# Mutating a minibinder against a sigma-70 ECF-like protein

The target is the RNA polymerase sigma-70 ECF-like HTH domain-containing protein from a Verrucomicrobiota bacterium.

Target sequence: MINYAVARHRLKRGGSDPLRLTLEFYDSRKIDVTALDQALQALETLDARQARIVELRFFAGLTVEETAELLEISPATVKRDWTVAKIWLRRELSAN

Starting binder sequence: MPSPEEVLRLMFEAASIVAEAYRNMPPEERRRNRGPILRAIRAIRRIGRRRLRRAARAERRRQQ

Co-folded model of the target and the binder:
């Protein structure tokens, strides 16, 4: 866990940095890894595209533009969907 | 048996390696490999989910 946070820090970028979201989840320490897995499963059933964006931005650390290229959608759509997904995930993890 | 946190860490590391490979491809290769790369990242998450659930069960058993 600690080594992963350090490795993610080395990839840091400004703006919509996926490293910031990762650090926010780890800093909470109250997030059960099972709850995180369940929240991501729920997101996939509700919005498959948002789930793909979370996988690419959050887990894989791709930039907005790389994510847009890989999914064949616009960077604007990636930014919008990413913002919505972050809000949804924060609510899902907080309520549970 | 790895802890649930260790499994999660390995999932992030594996996905990051695949993403870096995509980032380093020439443009034509990136275009050809968009499908395979996406499938690889999704597979890492699926495999990681199974391992995560197994690790969580094992941890609960040790705490009983």
């Amino acid at each position: 866990m600690i080594n992963y946070a350090v490795a993610r820090h080395r990839l840091k970028r400004g703006g919509s940095d996926p490293l910031r979201l990762t650090l926010e989840f780890y800093d909470s320490r109250k997030i059960d890894v099972t709850a995180l897995d369940q929240a991501l499963q729920a997101l996939e059933t509700l919005d498959a595209r948002q789930a793909r964006i979370v996988e690419l931005r959050f887990f894989a650390g791709l930039t907005v533009e790389e994510t847009a290229e890989l999914l064949e959608i616009s960077p604007a759509t990636v930014k919008r969907d990413w913002t919505v997904a972050k809000i949804w995930l924060r609510r899902e993890l907080s309520a549970n | 048996m790895p802890s649930p946190e260790e499994v999660l860490r390995l999932m992030f590391e594996a996905a990051s390696i695949v993403a870096e490979a995509y980032r380093n491809m020439p443009p034509e290769e990136r275009r050809r490999n968009r499908g395979p790369i996406l499938r690889a990242i999704r597979a890492i998450r699926r495999i990681g989910r199974r391992r995560l659930r197994r690790a969580a069960r094992a941890e609960r058993r040790r705490q009983q």

All structures and binding outcomes here are predictions, with no experiment behind them.

## E5->Q

What is the impact of E5->Q on predicted binding strength?

It is essentially unaffected. E5, in the binder's first helix, only grazes target M1, and Q5 has no lasting contact, so little seems to depend on this charge. The starting binder remains the template, the best design so far, from which each mutant is made.

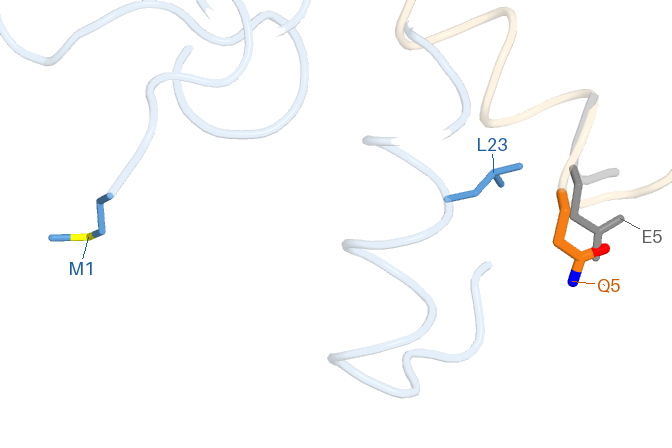
E5->Q near target M1 and L23, with the old side chain gray, the new one orange and target residues blue. Each close-up shows one of several predicted models, with close polar atoms joined by dashes; the discussion ignores those that don't recur across predictions.

## Y22->K, R23->V and R34->H

Do Y22->K, R23->V and R34->H together help or harm binding?

They harm predicted binding severely. In the template, Y22 hydrogen-bonds to target E69 and rests on L70, while binder R23 and R34 form salt bridges with target E66 and E72. The mutant cannot be placed reliably. Losing those pairings on an acidic surface is a plausible cause, but no single mutation can be blamed.

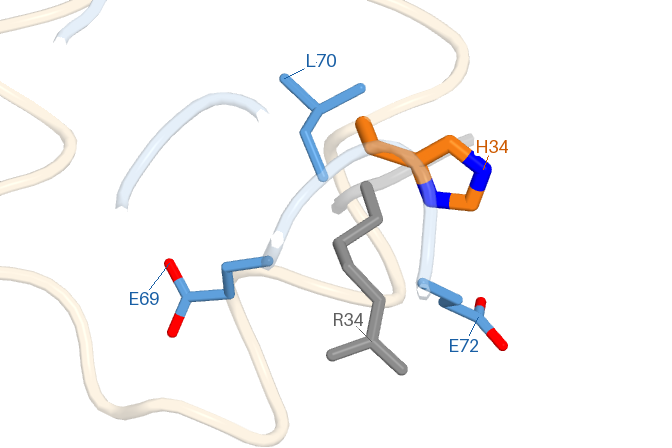
R34->H overlaid on the template's pose, near target E69, L70 and E72.

## S16->T and Y22->L

Suppose S16->T and Y22->L are present. Is this a poorer binder?

Yes, it is predicted to be poorer. Binder S16 only brushes target F59 and A60, whereas binder Y22 engages target E69 and L70. Leucine lacks the ring and hydroxyl, and threonine is branched close to the helix backbone. Either could matter, but the mutant's placement is too uncertain to tell.

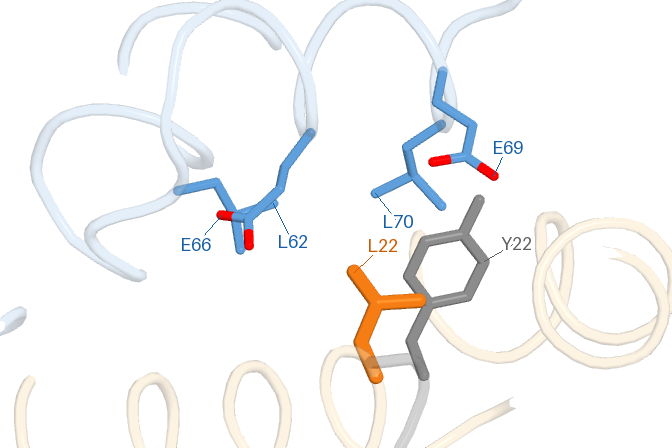
Y22->L beside target L62, E66, E69 and L70.

## R30->Y, R49->H and R53->N

How do R30->Y, R49->H and R53->N affect binding strength?

Predicted strength falls sharply. On the binder's second helix, R30 pairs with target E69, while binder R49 and R53 pair with target D37. The mutant has no dependable pose, probably because these largely neutral replacements cannot maintain the salt bridges.

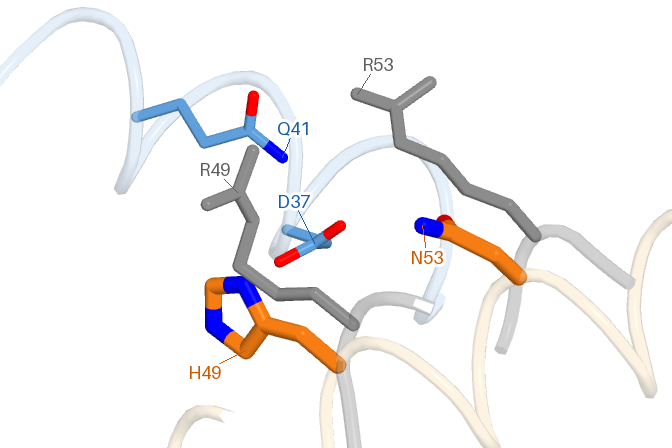
R49->H and R53->N beside target D37 and Q41.

## R42->S

Put plainly, does R42->S help or harm?

Neither, really, in the prediction. Binder R42 forms a salt bridge with target E44 but lies near the positive target R52. Serine instead hydrogen-bonds to target R52 and E55, apparently an even trade, and the template stays.

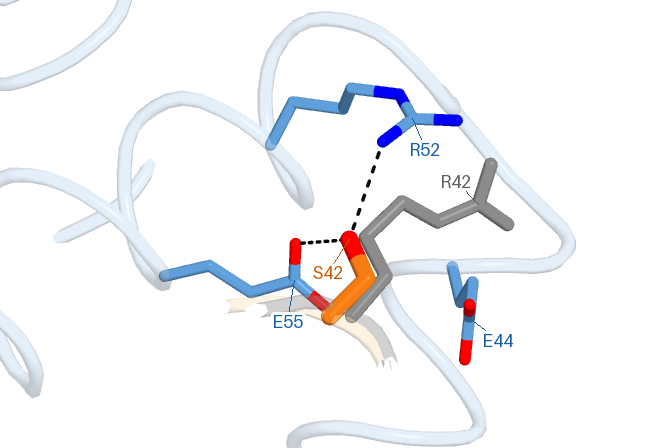
R42->S among target E44, R52 and E55.

## Y22->W and I41->R

With Y22->W and I41->R in place, does the binder get poorer?

Yes, far poorer by prediction, with no trustworthy pose. Binder I41 lies against target L56, so arginine may force a charge into a nonpolar contact. The bulkier tryptophan could also disturb the fit at target E69 and L70.

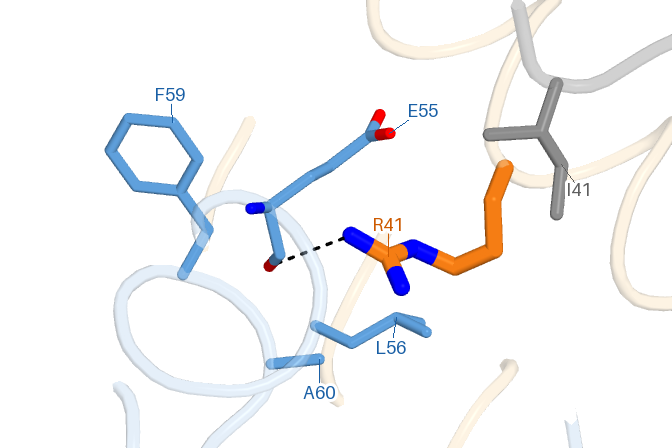
I41->R near target E55, L56, F59 and A60.

## A19->F and L52->I

What do A19->F and L52->I do to binding strength?

Computed strength drops steeply, and the binder's position becomes uncertain. Binder A19 fits against target A60 and L62, where a ring may be too large. Reshaping binder L52, which touches target V33 and D37, may also contribute.

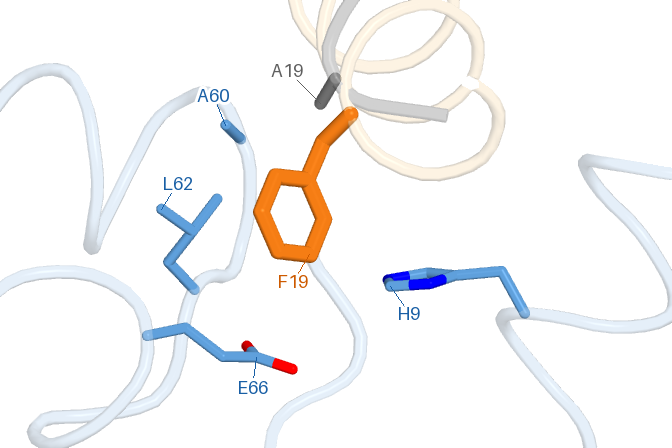
A19->F near target H9, A60, L62 and E66.

## R42->Q

Is R42->Q a help or a hindrance?

Neither, as modelled. Glutamine still leans on target R52 but gives up both the attraction to target E44 and the repulsion from R52. These changes seem to cancel, and the mutation is not kept.

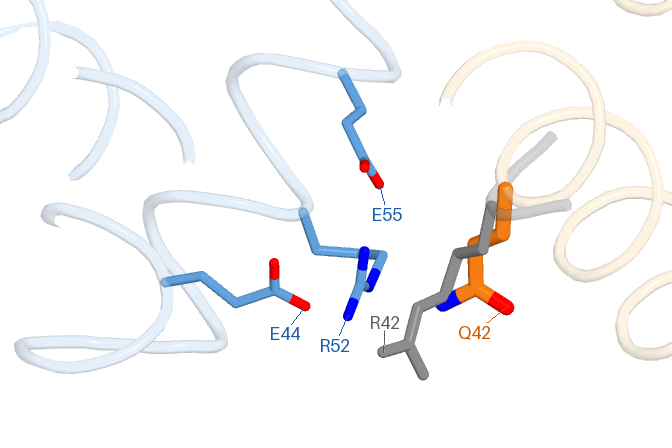
R42->Q among target E44, R52 and E55.

## A19->V

Suppose the binder carries A19->V. Does it bind less well?

No, it is expected to bind about as well. Valine keeps the contacts with target A60 and L62, while a few others shift elsewhere. The site appears to tolerate modest extra bulk without rewarding it, so the template is still the starting binder.

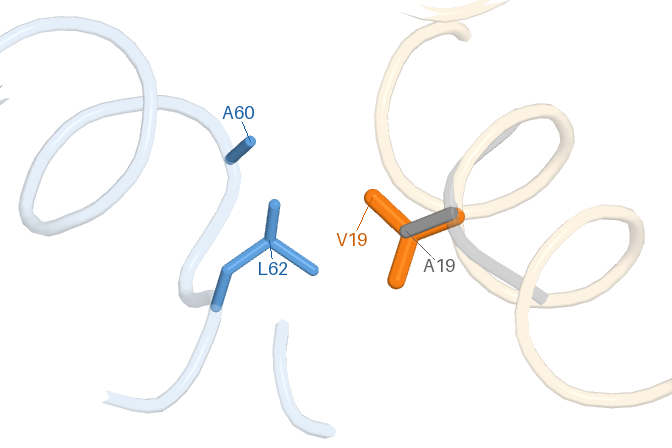
A19->V beside target A60 and L62, with the old binder overlaid on the new pose.

## F12->W

What effect does F12->W have on binding strength?

Predicted strength hardly changes. Binder F12 nestles against target F58 and F59. Tryptophan holds on to F59 and exchanges F58 for target T22, with no apparent net gain, so the template keeps F12.

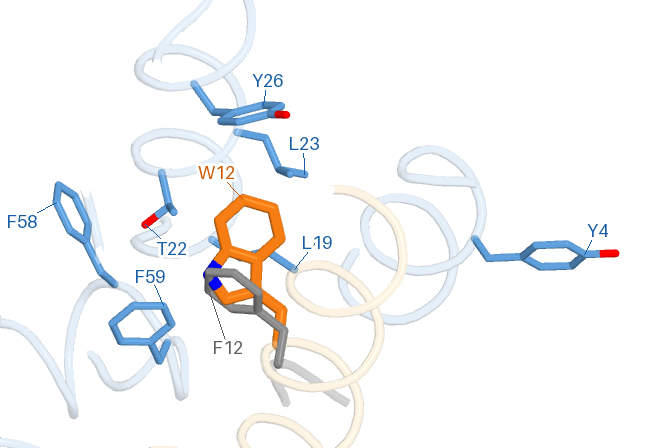
F12->W with nearby target residues including T22, Y26, F58 and F59.

## A15->H

Does A15->H help or harm binding?

It helps predicted binding, and this mutant becomes the template. Histidine in the first helix touches target F59 and A60, just as alanine does. Its larger ring may cover them more fully, though the unchanged partners do not themselves explain the gain.

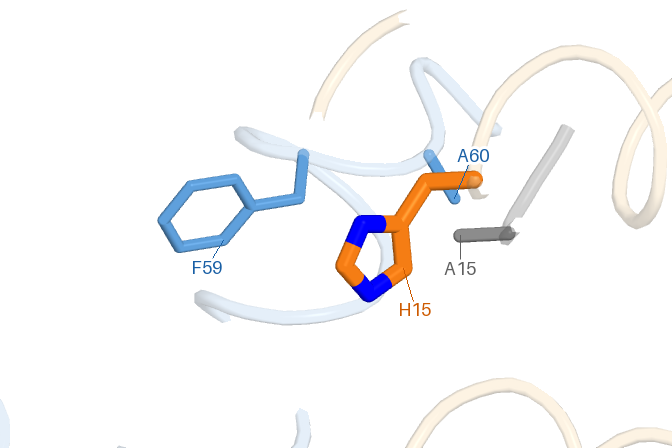
A15->H against target F59 and A60.

## E5->F and I41->F

If E5->F and I41->F are added, is the binder poorer?

No, it is predicted to be better, and both join H15 in the template. Binder F41 retains target L56 and also reaches A60 and L70, while binder F5 only skims target N3 and V33. Binder H15 gains a hydrogen bond to target E55, although binder R42 loses its bridge to target E44. Fuller nonpolar packing at position 41 is a likely explanation, but neither mutation is tested alone.

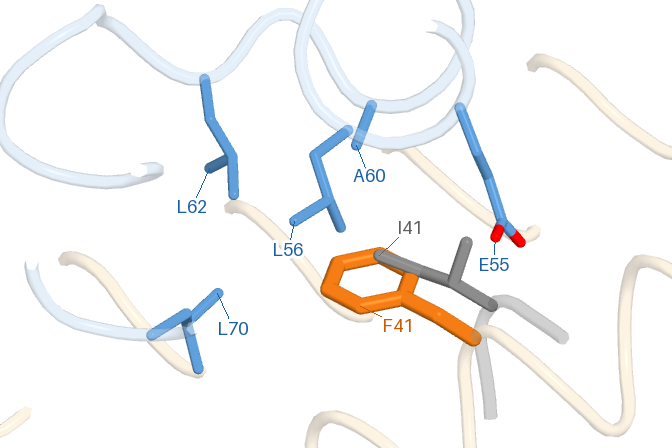
I41->F among target E55, L56, A60, L62 and L70.

## H15->L and Y22->W

How does binding strength respond to H15->L and Y22->W?

It is predicted to decrease. Leucine still touches target F59 and A60 but cannot hydrogen-bond to E55. Tryptophan lies across target E66, E69 and L70 without tyrosine's bond to E69. Binder L8 and M11 also lose target F59, suggesting that the first helix sits less snugly.

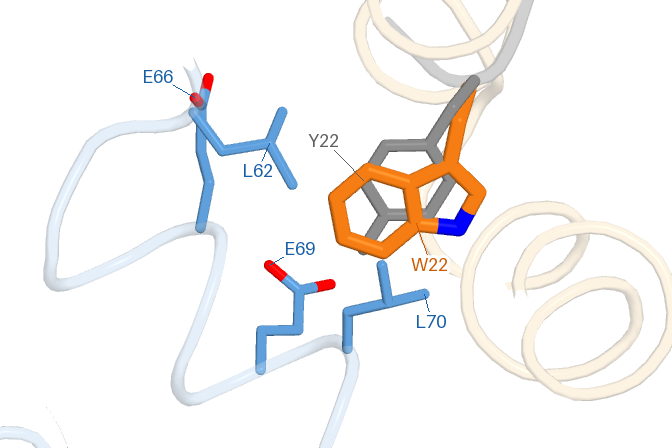
Y22->W beside target L62, E66, E69 and L70.

## M11->Q, Y22->F and R42->D

Taken together, do M11->Q, Y22->F and R42->D help or harm?

They help in the prediction, and all three enter the template. Binder D42 turns repulsion from target R52 into a salt bridge, despite lying near target E55. Binder Q11 keeps methionine's contact with target F59, and binder F22 rests on target E69 and L70 without the former hydrogen bond. The charge reversal is an appealing explanation, but its share cannot be separated.

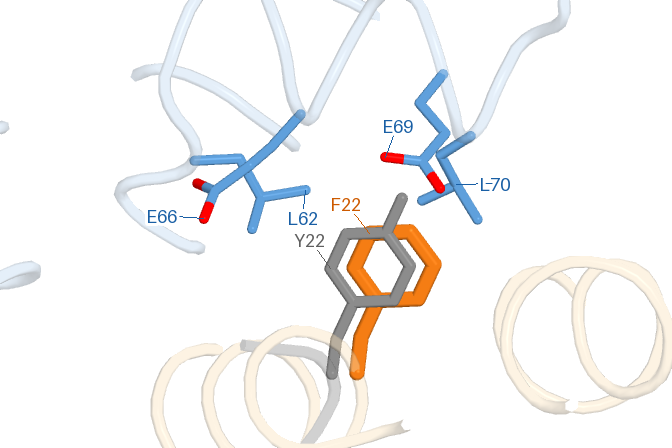
Y22->F beside target L62, E66, E69 and L70.

## S16->H, F22->M and R45->K

Suppose S16->H, F22->M and R45->K are introduced. Does binding suffer?

No, modelled binding is about as good as before, and the template stands. Binder H16 hydrogen-bonds to the backbone of target F59, binder M22 touches target L62 and L70, and binder K45 pairs with target E44 as well as E55. Binder A19 loses target A60 and L62, which may offset the new contacts.

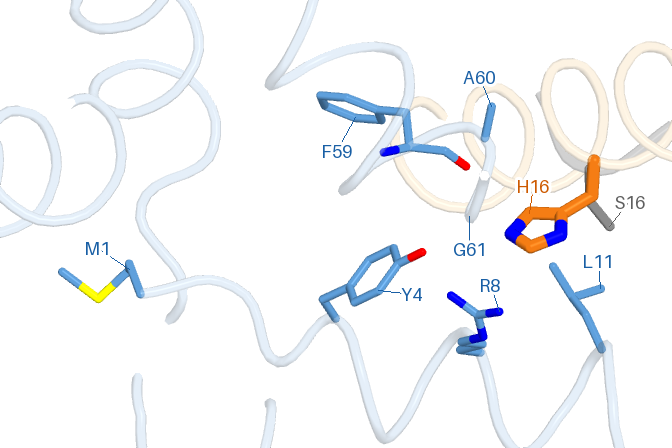
S16->H with nearby target residues including F59, A60 and G61.

## F12->Y, H15->R and R30->N

What is the impact of F12->Y, H15->R and R30->N?

Predicted binding strength decreases greatly. Binder Y12 loses target F58 and scarcely reaches F59, and binder N30 gives up the salt bridge to target E69. Binder R15 forms a salt bridge with target E55, but this apparently cannot compensate.

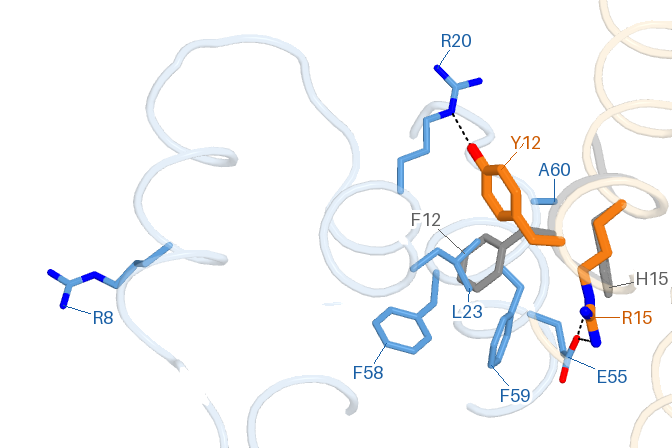
F12->Y and H15->R with nearby target residues including E55, F58, F59 and A60.

## Q11->E, F41->K and R49->Y

Do Q11->E, F41->K and R49->Y help or hurt?

They badly hurt predicted binding and leave no reliable pose. Judging from the template, E11 would put a charge beside target F59, K41 would put another against target L56, A60 and L70, and Y49 would forfeit salt bridges to target D37 and E44. Any of these could contribute.

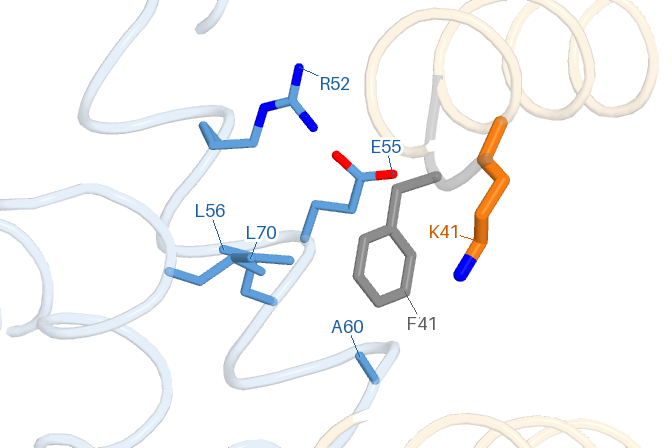
F41->K overlaid on the template's pose, near target R52, E55, L56, A60 and L70.

## What this target wants from a binder

The best design carries E5->F, M11->Q, A15->H, Y22->F, I41->F and R42->D. It has a confidently modelled interface and is predicted to bind far better than the starting binder.

Final binder sequence: MPSPFEVLRLQFEAHSIVAEAFRNMPPEERRRNRGPILRAFDAIRRIGRRRLRRAARAERRRQQ

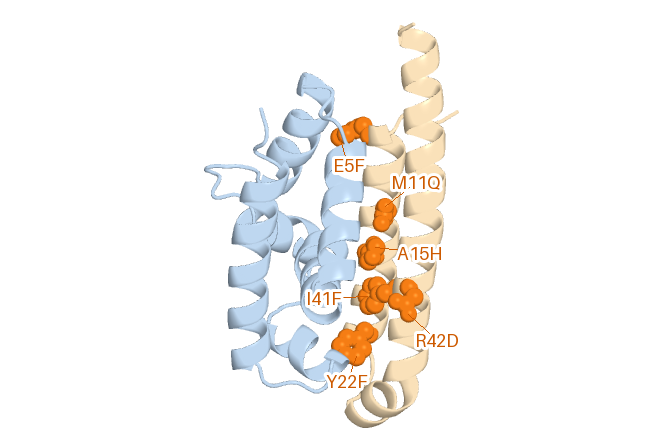
The final complex, with the target pale blue, the binder pale orange and side chains that differ from the start as orange spheres.

The predictions favor a largely nonpolar center: binder F12 on target F58 and F59, binder F41 on target L56, A60 and L70, and a small alanine or valine at binder position 19. Binder H15, the only mutation shown to help by itself, covers target F59 and A60 and, in the final design, hydrogen-bonds to E55. Binder position 22 suits phenylalanine against target L70 and appears not to need a hydroxyl. Farther out, binder F5 ends up against target L23, Y26 and D27.

Around this center, the predictions favor complementary charges. Binder R23, R30, R34 and R45 meet target E66, E69, E72 and E55 respectively, and binder R49 meets target D37 and E44. Binder position 42 faces target R52, where neutral polar residues are tolerated and aspartate belongs to an improved mutant.

They disfavor a positive charge at binder position 41, a large ring at 19, tryptophan or lysine at 22, and removal of the arginines that pair with target D37, E66, E69 and E72. Each of these cautions is inferred from mutants carrying several mutations at once.